The binder covered a mixed surface on its target, a peptidase C39 domain-containing protein from Chloroflexota. Leucine, isoleucine and phenylalanine side chains formed a nonpolar patch, bordered by tyrosines, polar loops and charged groups. The binder, an 89-residue minibinder, met this surface mainly with its β-strands.

Target sequence: MPLLPVSHHEQLQQSDCLAACAAMVLDYLGFPAEYDTLLSRLQVGEYGALIGNLRFLEKFGVKVLIARGEIETLRSCLARALPPIAFVDTNELSYWNAASYHAVVVIGIEGNRIFINDPAFADAPKKISVDEFMLAWIGLEQFYALIERADKE

Starting binder sequence: DEELVEEVQEYLENMADKLSKVSPEDLQEKMKKLVEKLKEKFEDEEDISVDFDPEKGKVKVRLGEKILIFGASVKDGNIFFFLLLFLLL

Here is the predicted structure of the unmutated complex.
């Protein structure tokens, strides 16, 4: 299964991971937004942003679901061509050299491998095992965010 | 509940600011003290539960259907902060 063509956006500050993930997803959905607008809309502070503020993005014509899931939940999102944002404990990620609570964009799952755009790094995607990802994701209660185009009636 | 969420969020942001001023060696002990004060400040609220994992430097505050997660940890001599609000619907 091909990876979703999500253009990578690197975060500018350690606290910006949510804004960078939102930028990647919105660009993918055809609603690109200026990064400074995203920082303001998400109310990104010095120490991060509230995930619930992703719902303020609905003014761009999207809808936002924040929920807990399983690996099959993420596979279903990808099968719908929707890249979920996952929240992870980087202490469980071997390519990180620091412990943090972080947001990444999931762009593909193939077999026992998962592909993510991690905005803390310039190189993308990161490829890790599903088991490694699950340990990191369990650390943040298996929360994910799904952003999709709002339907017209 | 929205005012309570904002009050807890403000406390957690202030906690992050205070933790940014301590050395990595003192982080866990300072965080433990600040979490104890958090529990005391909100002890009369029946809708709040506070869970602290000192080994991971993670504070989870449940507010009814909402969860706020704050983290402060040390790796390779650097302090890292994280604040999340998870809304359960």
């Amino acid at each position: 299964m091909p990876l979703l063509p999500v253009s990578h956006h690197e975060q500018l500050q350690q606290s910006d991971c949510l804004a960078a993930c939102a930028a990647m997803v919105l660009d993918y959905l055809g609603f690109p937004a200026e990064y400074d607008t995203l920082l303001s809309r998400l109310q990104v502070g010095e120490y991060g942003a509230l995930i619930g503020n992703l719902r303020f993005l609905e003014k761009f014509g999207v809808k936002v679901l924040i929920a807990r899931g399983e690996i099959e939940t993420l596979r279903s999102c990808l099968a719908r061509a929707l890249p979920p944002i996952a929240f992870v404990d980087t202490n469980e990620l071997s390519y990180w050299n620091a412990a943090s609570y972080h947001a990444v964009v999931v762009i593909g799952i193939e077999g026992n491998r998962i592909f993510i755009n991690d905005p803390a790094f310039a190189d993308a995607p990161k490829k890790i095992s599903v088991d490694e990802f699950m340990l990191a994701w369990i650390g943040l209660e298996q929360f994910y965010a799904l952003i999709e185009r709002a339907d017209k009636e | 509940d929205e005012e309570l969420v904002e009050e807890v969020q403000e406390y957690l942001e202030n906690m992050a600011d205070k933790l940014s001023k301590v050395s990595p060696e003192d982080l866990q002990e300072k965080m433990k003290k600040l979490v104890e004060k958090l529990k005391e400040k909100f002890e009369d609220e029946e809708d709040i539960s506070v869970d602290f994992d000192p080994e991971k430097g993670k504070v989870k505050v449940r507010l009814g259907e909402k969860i706020l997660i704050f983290g402060a940890s040390v790796k390779d001599g650097n302090i890292f902060f994280f604040l999340l609000l998870f809304l359960l619907l």

All structures and binding outcomes here were computed predictions, and none was measured experimentally. Each mutant was made from the best design so far, and its substitutions were kept only if it proved superior.

## Lys75 to Asp, Leu84 to Phe

Binder Lys75, in the third strand, rested against target Asn97 and Ala98, while Leu84, in the fourth, touched target Ile51 and Leu140. Changing them to Asp and Phe left the score about level. The mutant could not be placed reliably on the target, so its contacts offered no explanation.

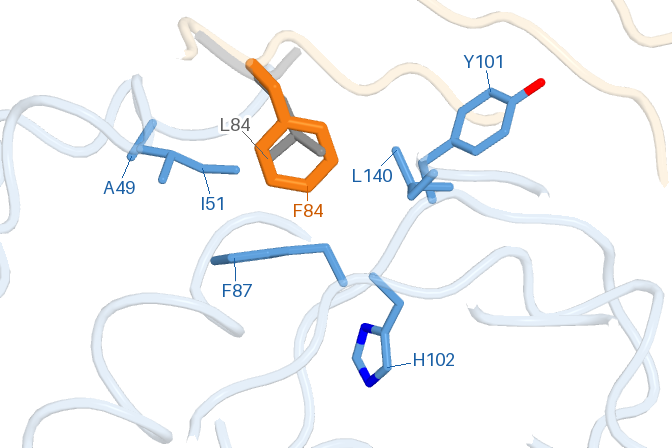
Leu84 to Phe is shown near target Ile51, Phe87 and Leu140, with the old side chain gray, the new one orange and target residues blue. These views use one predicted model apiece and draw its polar contacts as dashes; the description keeps to bonds found in a majority of the models.

## Ile69 to Phe

Binder Ile69, in the third strand, only grazed target Leu140 and Glu141. Its replacement by Phe was predicted to stabilize the complex and was kept. The ring lay against both residues and target Tyr101, probably filling space that isoleucine left open. Salt bridges also appeared from binder Lys58 to target Asp89 and from binder Arg62 to target Glu141.

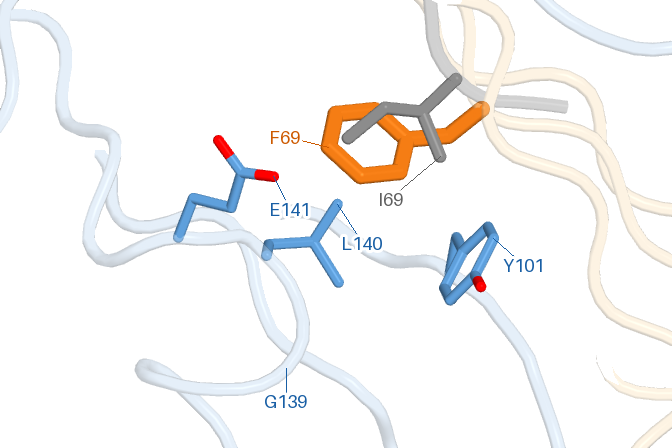
Ile69 to Phe is shown beside target Tyr101, Leu140 and Glu141.

## Leu84 to Glu, Phe86 to Tyr

Binder Leu84 now touched target Tyr101 and His102, and Phe86 met target Ile51 and Phe143. With Glu and Tyr in their places, the mutant was inferior by the score. Its pose was uncertain, but burying a charge or a hydroxyl on a largely nonpolar surface may have been costly.

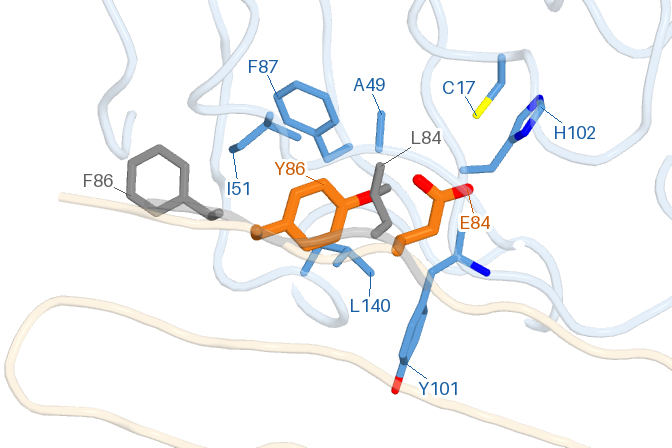
Leu84 to Glu and Phe86 to Tyr appear with target Ile51, Phe87, Tyr101 and His102.

## Phe81 to Ile, Leu87 to Asp

Ile replaced binder Phe81, which leaned on target Tyr47 and hydrogen-bonded through its backbone to target Gln14. Asp replaced Leu87, a loop residue that skimmed target Leu50, Gly52 and Arg55. Predicted binding hardly changed. Ile81 still reached the tyrosine, and Asp87 merely brushed target Phe143, suggesting that little of value had been lost.

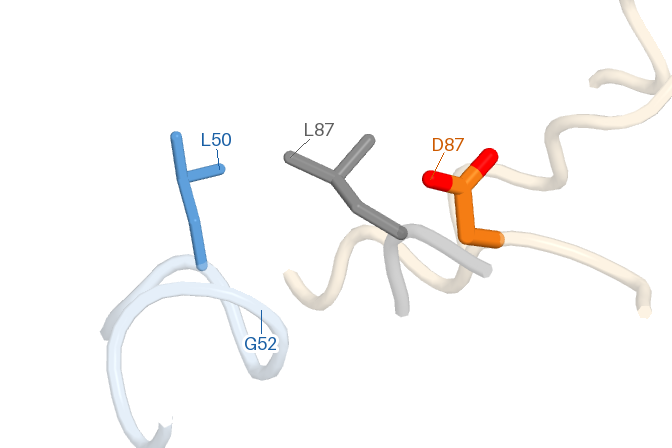
Leu87 to Asp is shown near target Leu50 and Gly52.

## Leu68 to Val, Phe86 to Leu

Binder Leu68, in marginal contact with target Leu50, became Val, and Phe86, against target Ile51 and Phe143, became Leu. The mutant was neither superior nor inferior. Val68 had no consistent partner, but Leu86 retained both of the ring's neighbors, so a smaller hydrocarbon apparently sufficed.

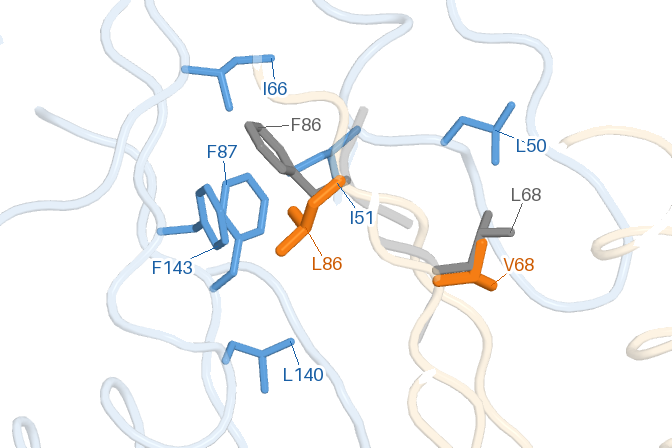
Leu68 to Val and Phe86 to Leu appear with target Leu50, Ile51 and Phe143.

## Leu83 to Ile, Leu84 to Phe

Binder Leu83 touched target Tyr47 and paired with its backbone, while Leu84 faced target Tyr101 and His102. Substituting Ile and Phe had little effect on predicted stability. The positions traded partners, Ile83 forming a backbone hydrogen bond with target Tyr101 and Phe84 with target Tyr47. The fourth strand seemed able to sit in more than one way.

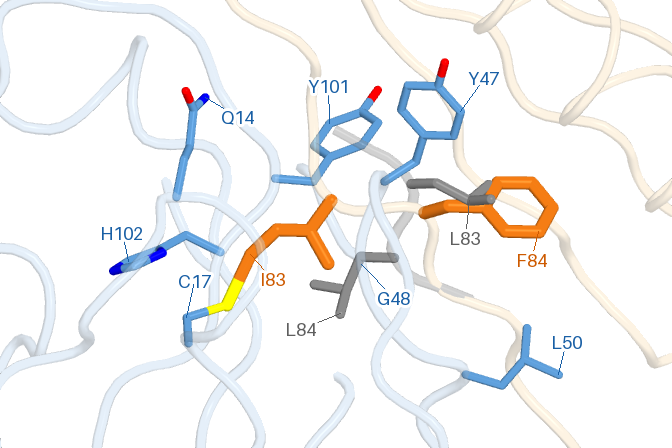
Leu83 to Ile and Leu84 to Phe are drawn with target Cys17, Tyr47 and Tyr101.

## Ser73 to Ala

Binder Ser73, in the third strand, hydrogen-bonded to the backbone of target Ala99. The Ala mutant scored about the same. It had no lasting target contact at this position, which suggested that the bond was worth little, perhaps because water could replace it.

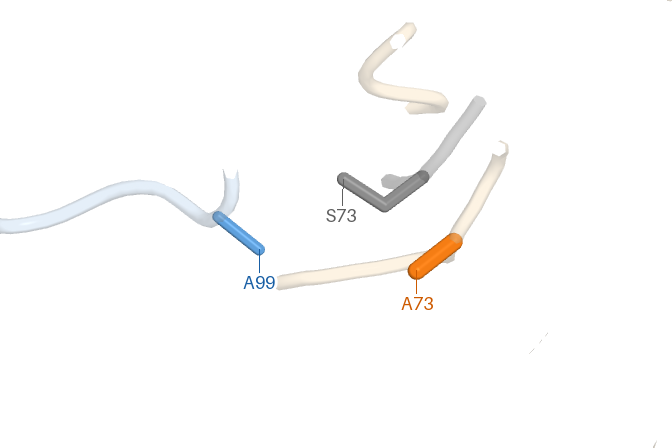
Ser73 to Ala is shown beside target Ala99.

## Lys58 to Arg, Phe82 to Asn

Arg replaced binder Lys58, a second-strand residue that paired with target Asp89 and lay along target Tyr101. Asn replaced Phe82, which covered target Ala99, Ser100 and Tyr101. The complex was predicted to be about as stable as before. Arg58 preserved the salt bridge and added a hydrogen bond to the tyrosine, whereas Asn82 made no steady contact. Gain and loss may have cancelled, or both may have been small.

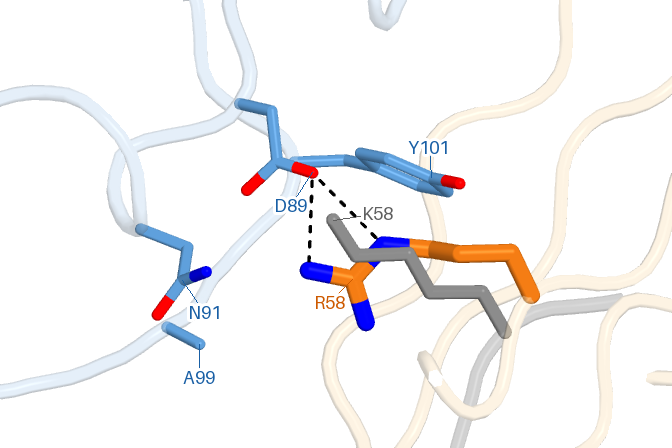
Lys58 to Arg appears with target Asp89 and Tyr101.

## Ile67 to Leu, Phe69 to Pro

Binder Ile67, touching target Phe143, became Leu, and Phe69, against target Tyr101, Leu140 and Glu141, became Pro. The pair was predicted to destabilize the complex severely. No dependable pose emerged. Proline lacks both the aromatic ring and the backbone NH used in strand pairing, a plausible cause, although the substitutions were not tested separately.

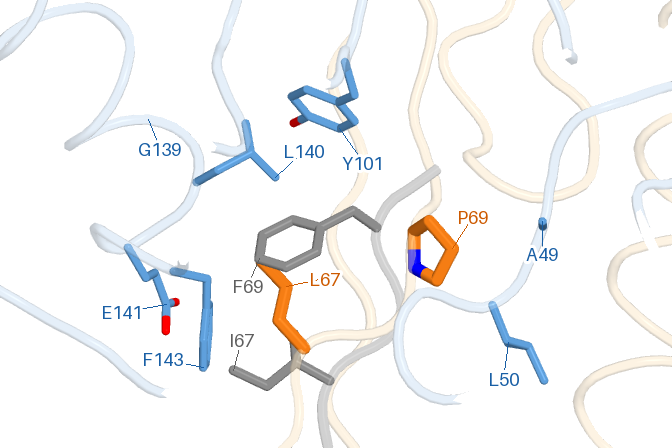
Ile67 to Leu and Phe69 to Pro are overlaid on the earlier design's pose, near target Tyr101, Leu140, Glu141 and Phe143.

## Ala16 to Met, Phe82 to Leu

Binder Ala16, in the first helix, met target Tyr47, and Phe82 lay over target Ala99, Ser100 and Tyr101. Introducing Met and Leu made no clear difference to the score. Met16 found no additional partner, while Leu82 settled against target Tyr101 and His102, apparently an even exchange.

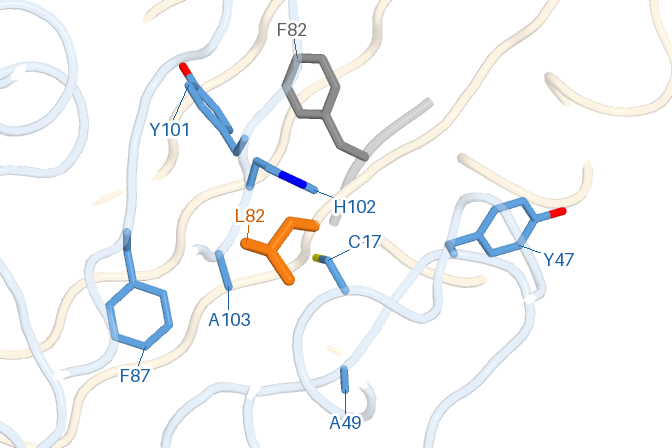
Phe82 to Leu is shown with target Tyr47, Tyr101 and His102.

## Gly71 to Leu, Phe82 to Asn

Binder Gly71, in the third strand, scarcely reached target Tyr101. It became Leu, while Phe82, on target Ala99, Ser100 and Tyr101, became Asn. This mutant was predicted to bind more tightly and became the best design so far. Leu71 took over the surface that the ring had covered, and Asn82 hydrogen-bonded to the backbone of target Tyr101. Since Asn82 had brought no gain alongside Arg58, the benefit may have depended on keeping that surface covered.

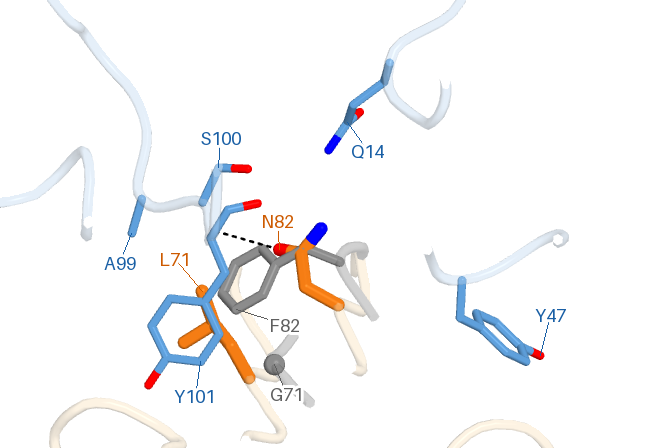
Gly71 to Leu and Phe82 to Asn appear beside target Ala99, Ser100 and Tyr101.

## Leu84 to Phe, Leu85 to Ile

Binder Leu84 now rested on target Tyr101 alone, and Leu85 touched target Leu50 while pairing with the backbone of target Ile51. With Phe and Ile substituted, the design was superior by the score, and both were carried forward. Phe84 nestled among target Ile51, Phe87, Tyr101, His102 and Leu140, and Ile85 added a backbone hydrogen bond to target Ala49. Fuller burial and better strand pairing probably acted together, since earlier mutants containing Phe84 had not improved.

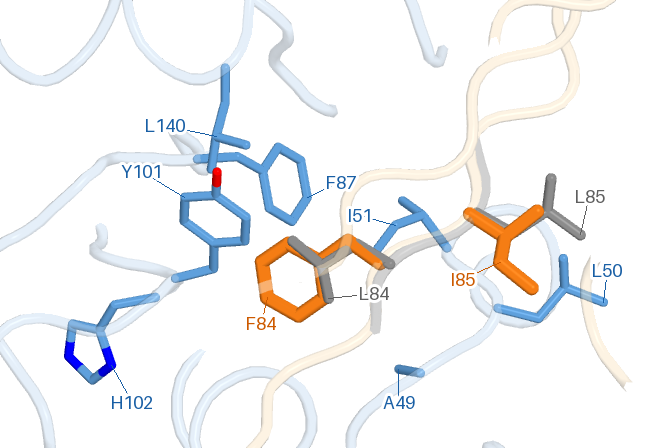
Leu84 to Phe and Leu85 to Ile are drawn among target Ala49, Ile51, Phe87 and Tyr101.

## Lys75 to Met, Phe84 to Met

Met replaced both binder Lys75, which hydrogen-bonded to target Asn97 and touched Ala98, and Phe84, in the pocket just described. Binding was predicted to be weaker. Met75 lost the hydrogen bond, Met84 no longer reached target Leu140, and binder Phe69 parted from target Phe143. Either substitution could have been responsible.

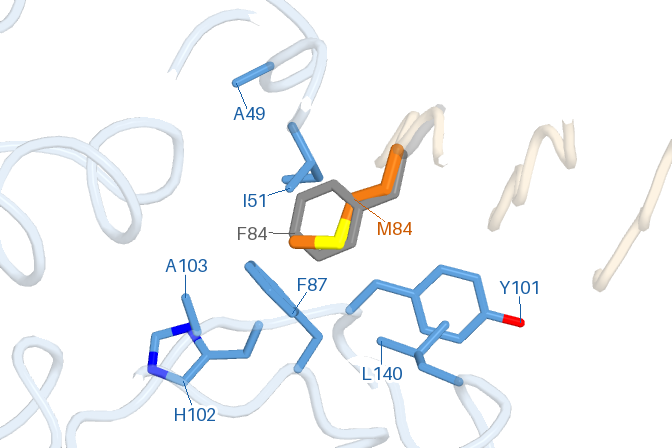
Phe84 to Met is shown among target Ile51, Phe87, Tyr101, His102 and Leu140.

## Phe80 to Asn, Leu88 to Asp

Binder Phe80, in the fourth strand, lay against target Gln14, and Leu88, in the terminal loop, against target Phe143. Changing them to Asn and Asp was predicted to stabilize the complex, and both were kept. Asn80 only brushed the glutamine, while Asp88 formed a salt bridge with target Arg55, and binder Asn82 gained contact with target Ser100. Polar groups may have suited these edges of the site, though their separate contributions were unresolved.

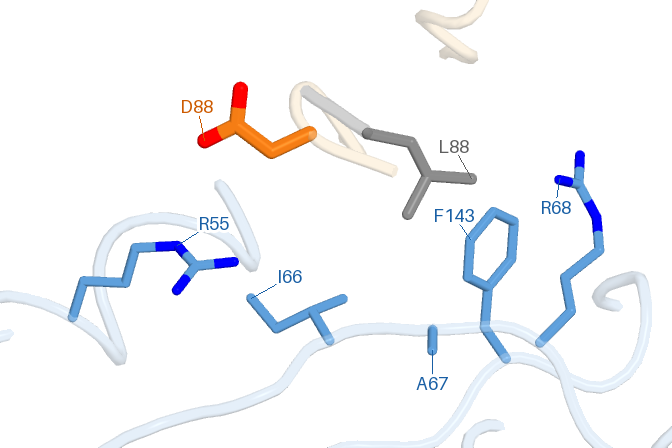
Leu88 to Asp appears with target Arg55, Arg68 and Phe143.

## Lys58 to Arg, Leu83 to Tyr

Binder Lys58, contacting target Asp89 and Tyr101, became Arg, and Leu83, paired with the backbones of target Tyr47 and Ala49, became Tyr. The mutant was predicted to bind more weakly. Those interactions survived, and Tyr83 even spread over target Tyr47, Gly48 and Ala49. However, binder Ser73 and Asn82 lost their packing against target Ala99 and Ser100, respectively, so added bulk may have disturbed the fit along that loop.

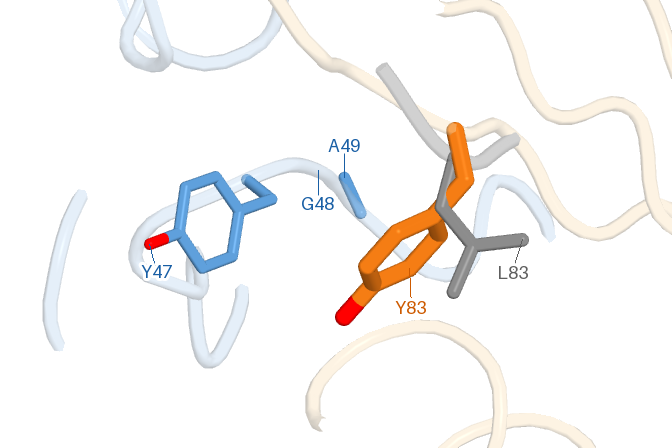
Leu83 to Tyr is shown beside target Tyr47, Gly48 and Ala49.

## Phe81 to Ile, Asn82 to Phe

Binder Phe81 touched target Tyr47, and Asn82 hydrogen-bonded to target Ser100 and Tyr101. A mutant with Ile and Phe at these positions roughly matched the best design so far. Ile81 kept its partner, while Phe82 lay against target Gln14, Ser100 and Tyr101, its packing perhaps compensating for the lost hydrogen bonds.

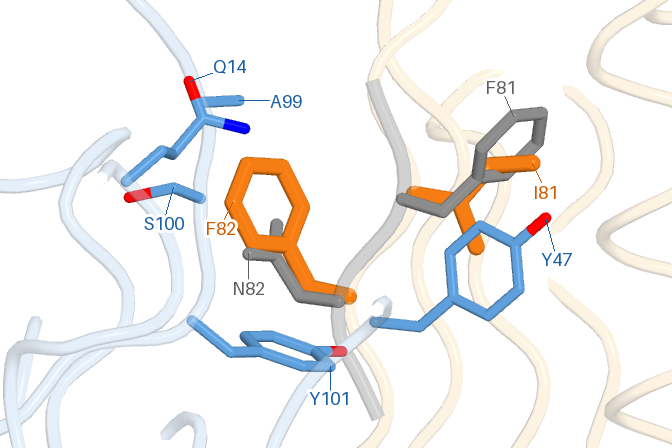
Phe81 to Ile and Asn82 to Phe appear with target Gln14, Tyr47, Ser100 and Tyr101.

## The resulting design

The best design overall came from the Phe80 to Asn, Leu88 to Asp mutant and was far superior to the start by the score, with a confidently predicted interface. It also carried Ile69 to Phe, Gly71 to Leu, Phe82 to Asn, Leu84 to Phe and Leu85 to Ile.

Final binder sequence: DEELVEEVQEYLENMADKLSKVSPEDLQEKMKKLVEKLKEKFEDEEDISVDFDPEKGKVKVRLGEKILFFLASVKDGNINFNLFIFLDL

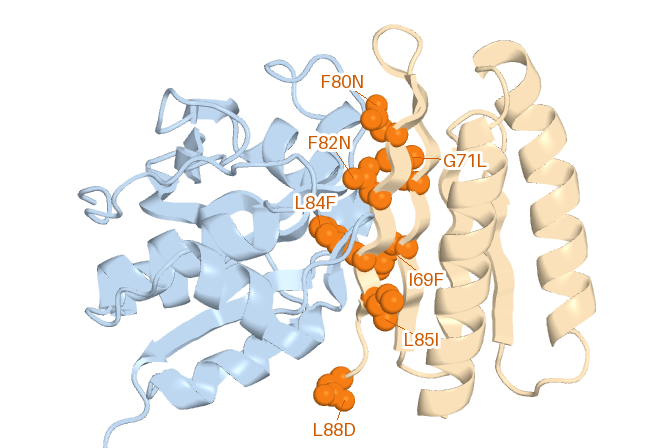
The final complex is shown with the target pale blue, the binder pale orange and side chains that differ from the start as orange spheres.

The predictions favored a binder whose positions 83 and 85 paired with the backbone of target Tyr47, Ala49 and Ile51, surrounded by nonpolar side chains. These were Phe69 against target Tyr101 and Leu140, Phe84 in the neighboring pocket when accompanied by Ile85, and Phe or Leu at 86 against target Ile51 and Phe143. Binder Leu71 covered target Ala99 to Tyr101, with either Asn or Phe tolerated at 82. At the rim, the favored design matched charges: binder Lys58 with target Asp89, binder Lys60 and Arg62 with target Glu141, and binder Asp88, introduced with Asn80, with target Arg55.

The disfavored binder substitutions all came in pairs: Pro69 with Leu67, polar groups at 84 and 86, methionines at 75 and 84, and Tyr83 with Arg58. The predictions thus argued against interrupting a strand, putting polarity on the nonpolar patch, or adding bulk at the expense of existing contacts.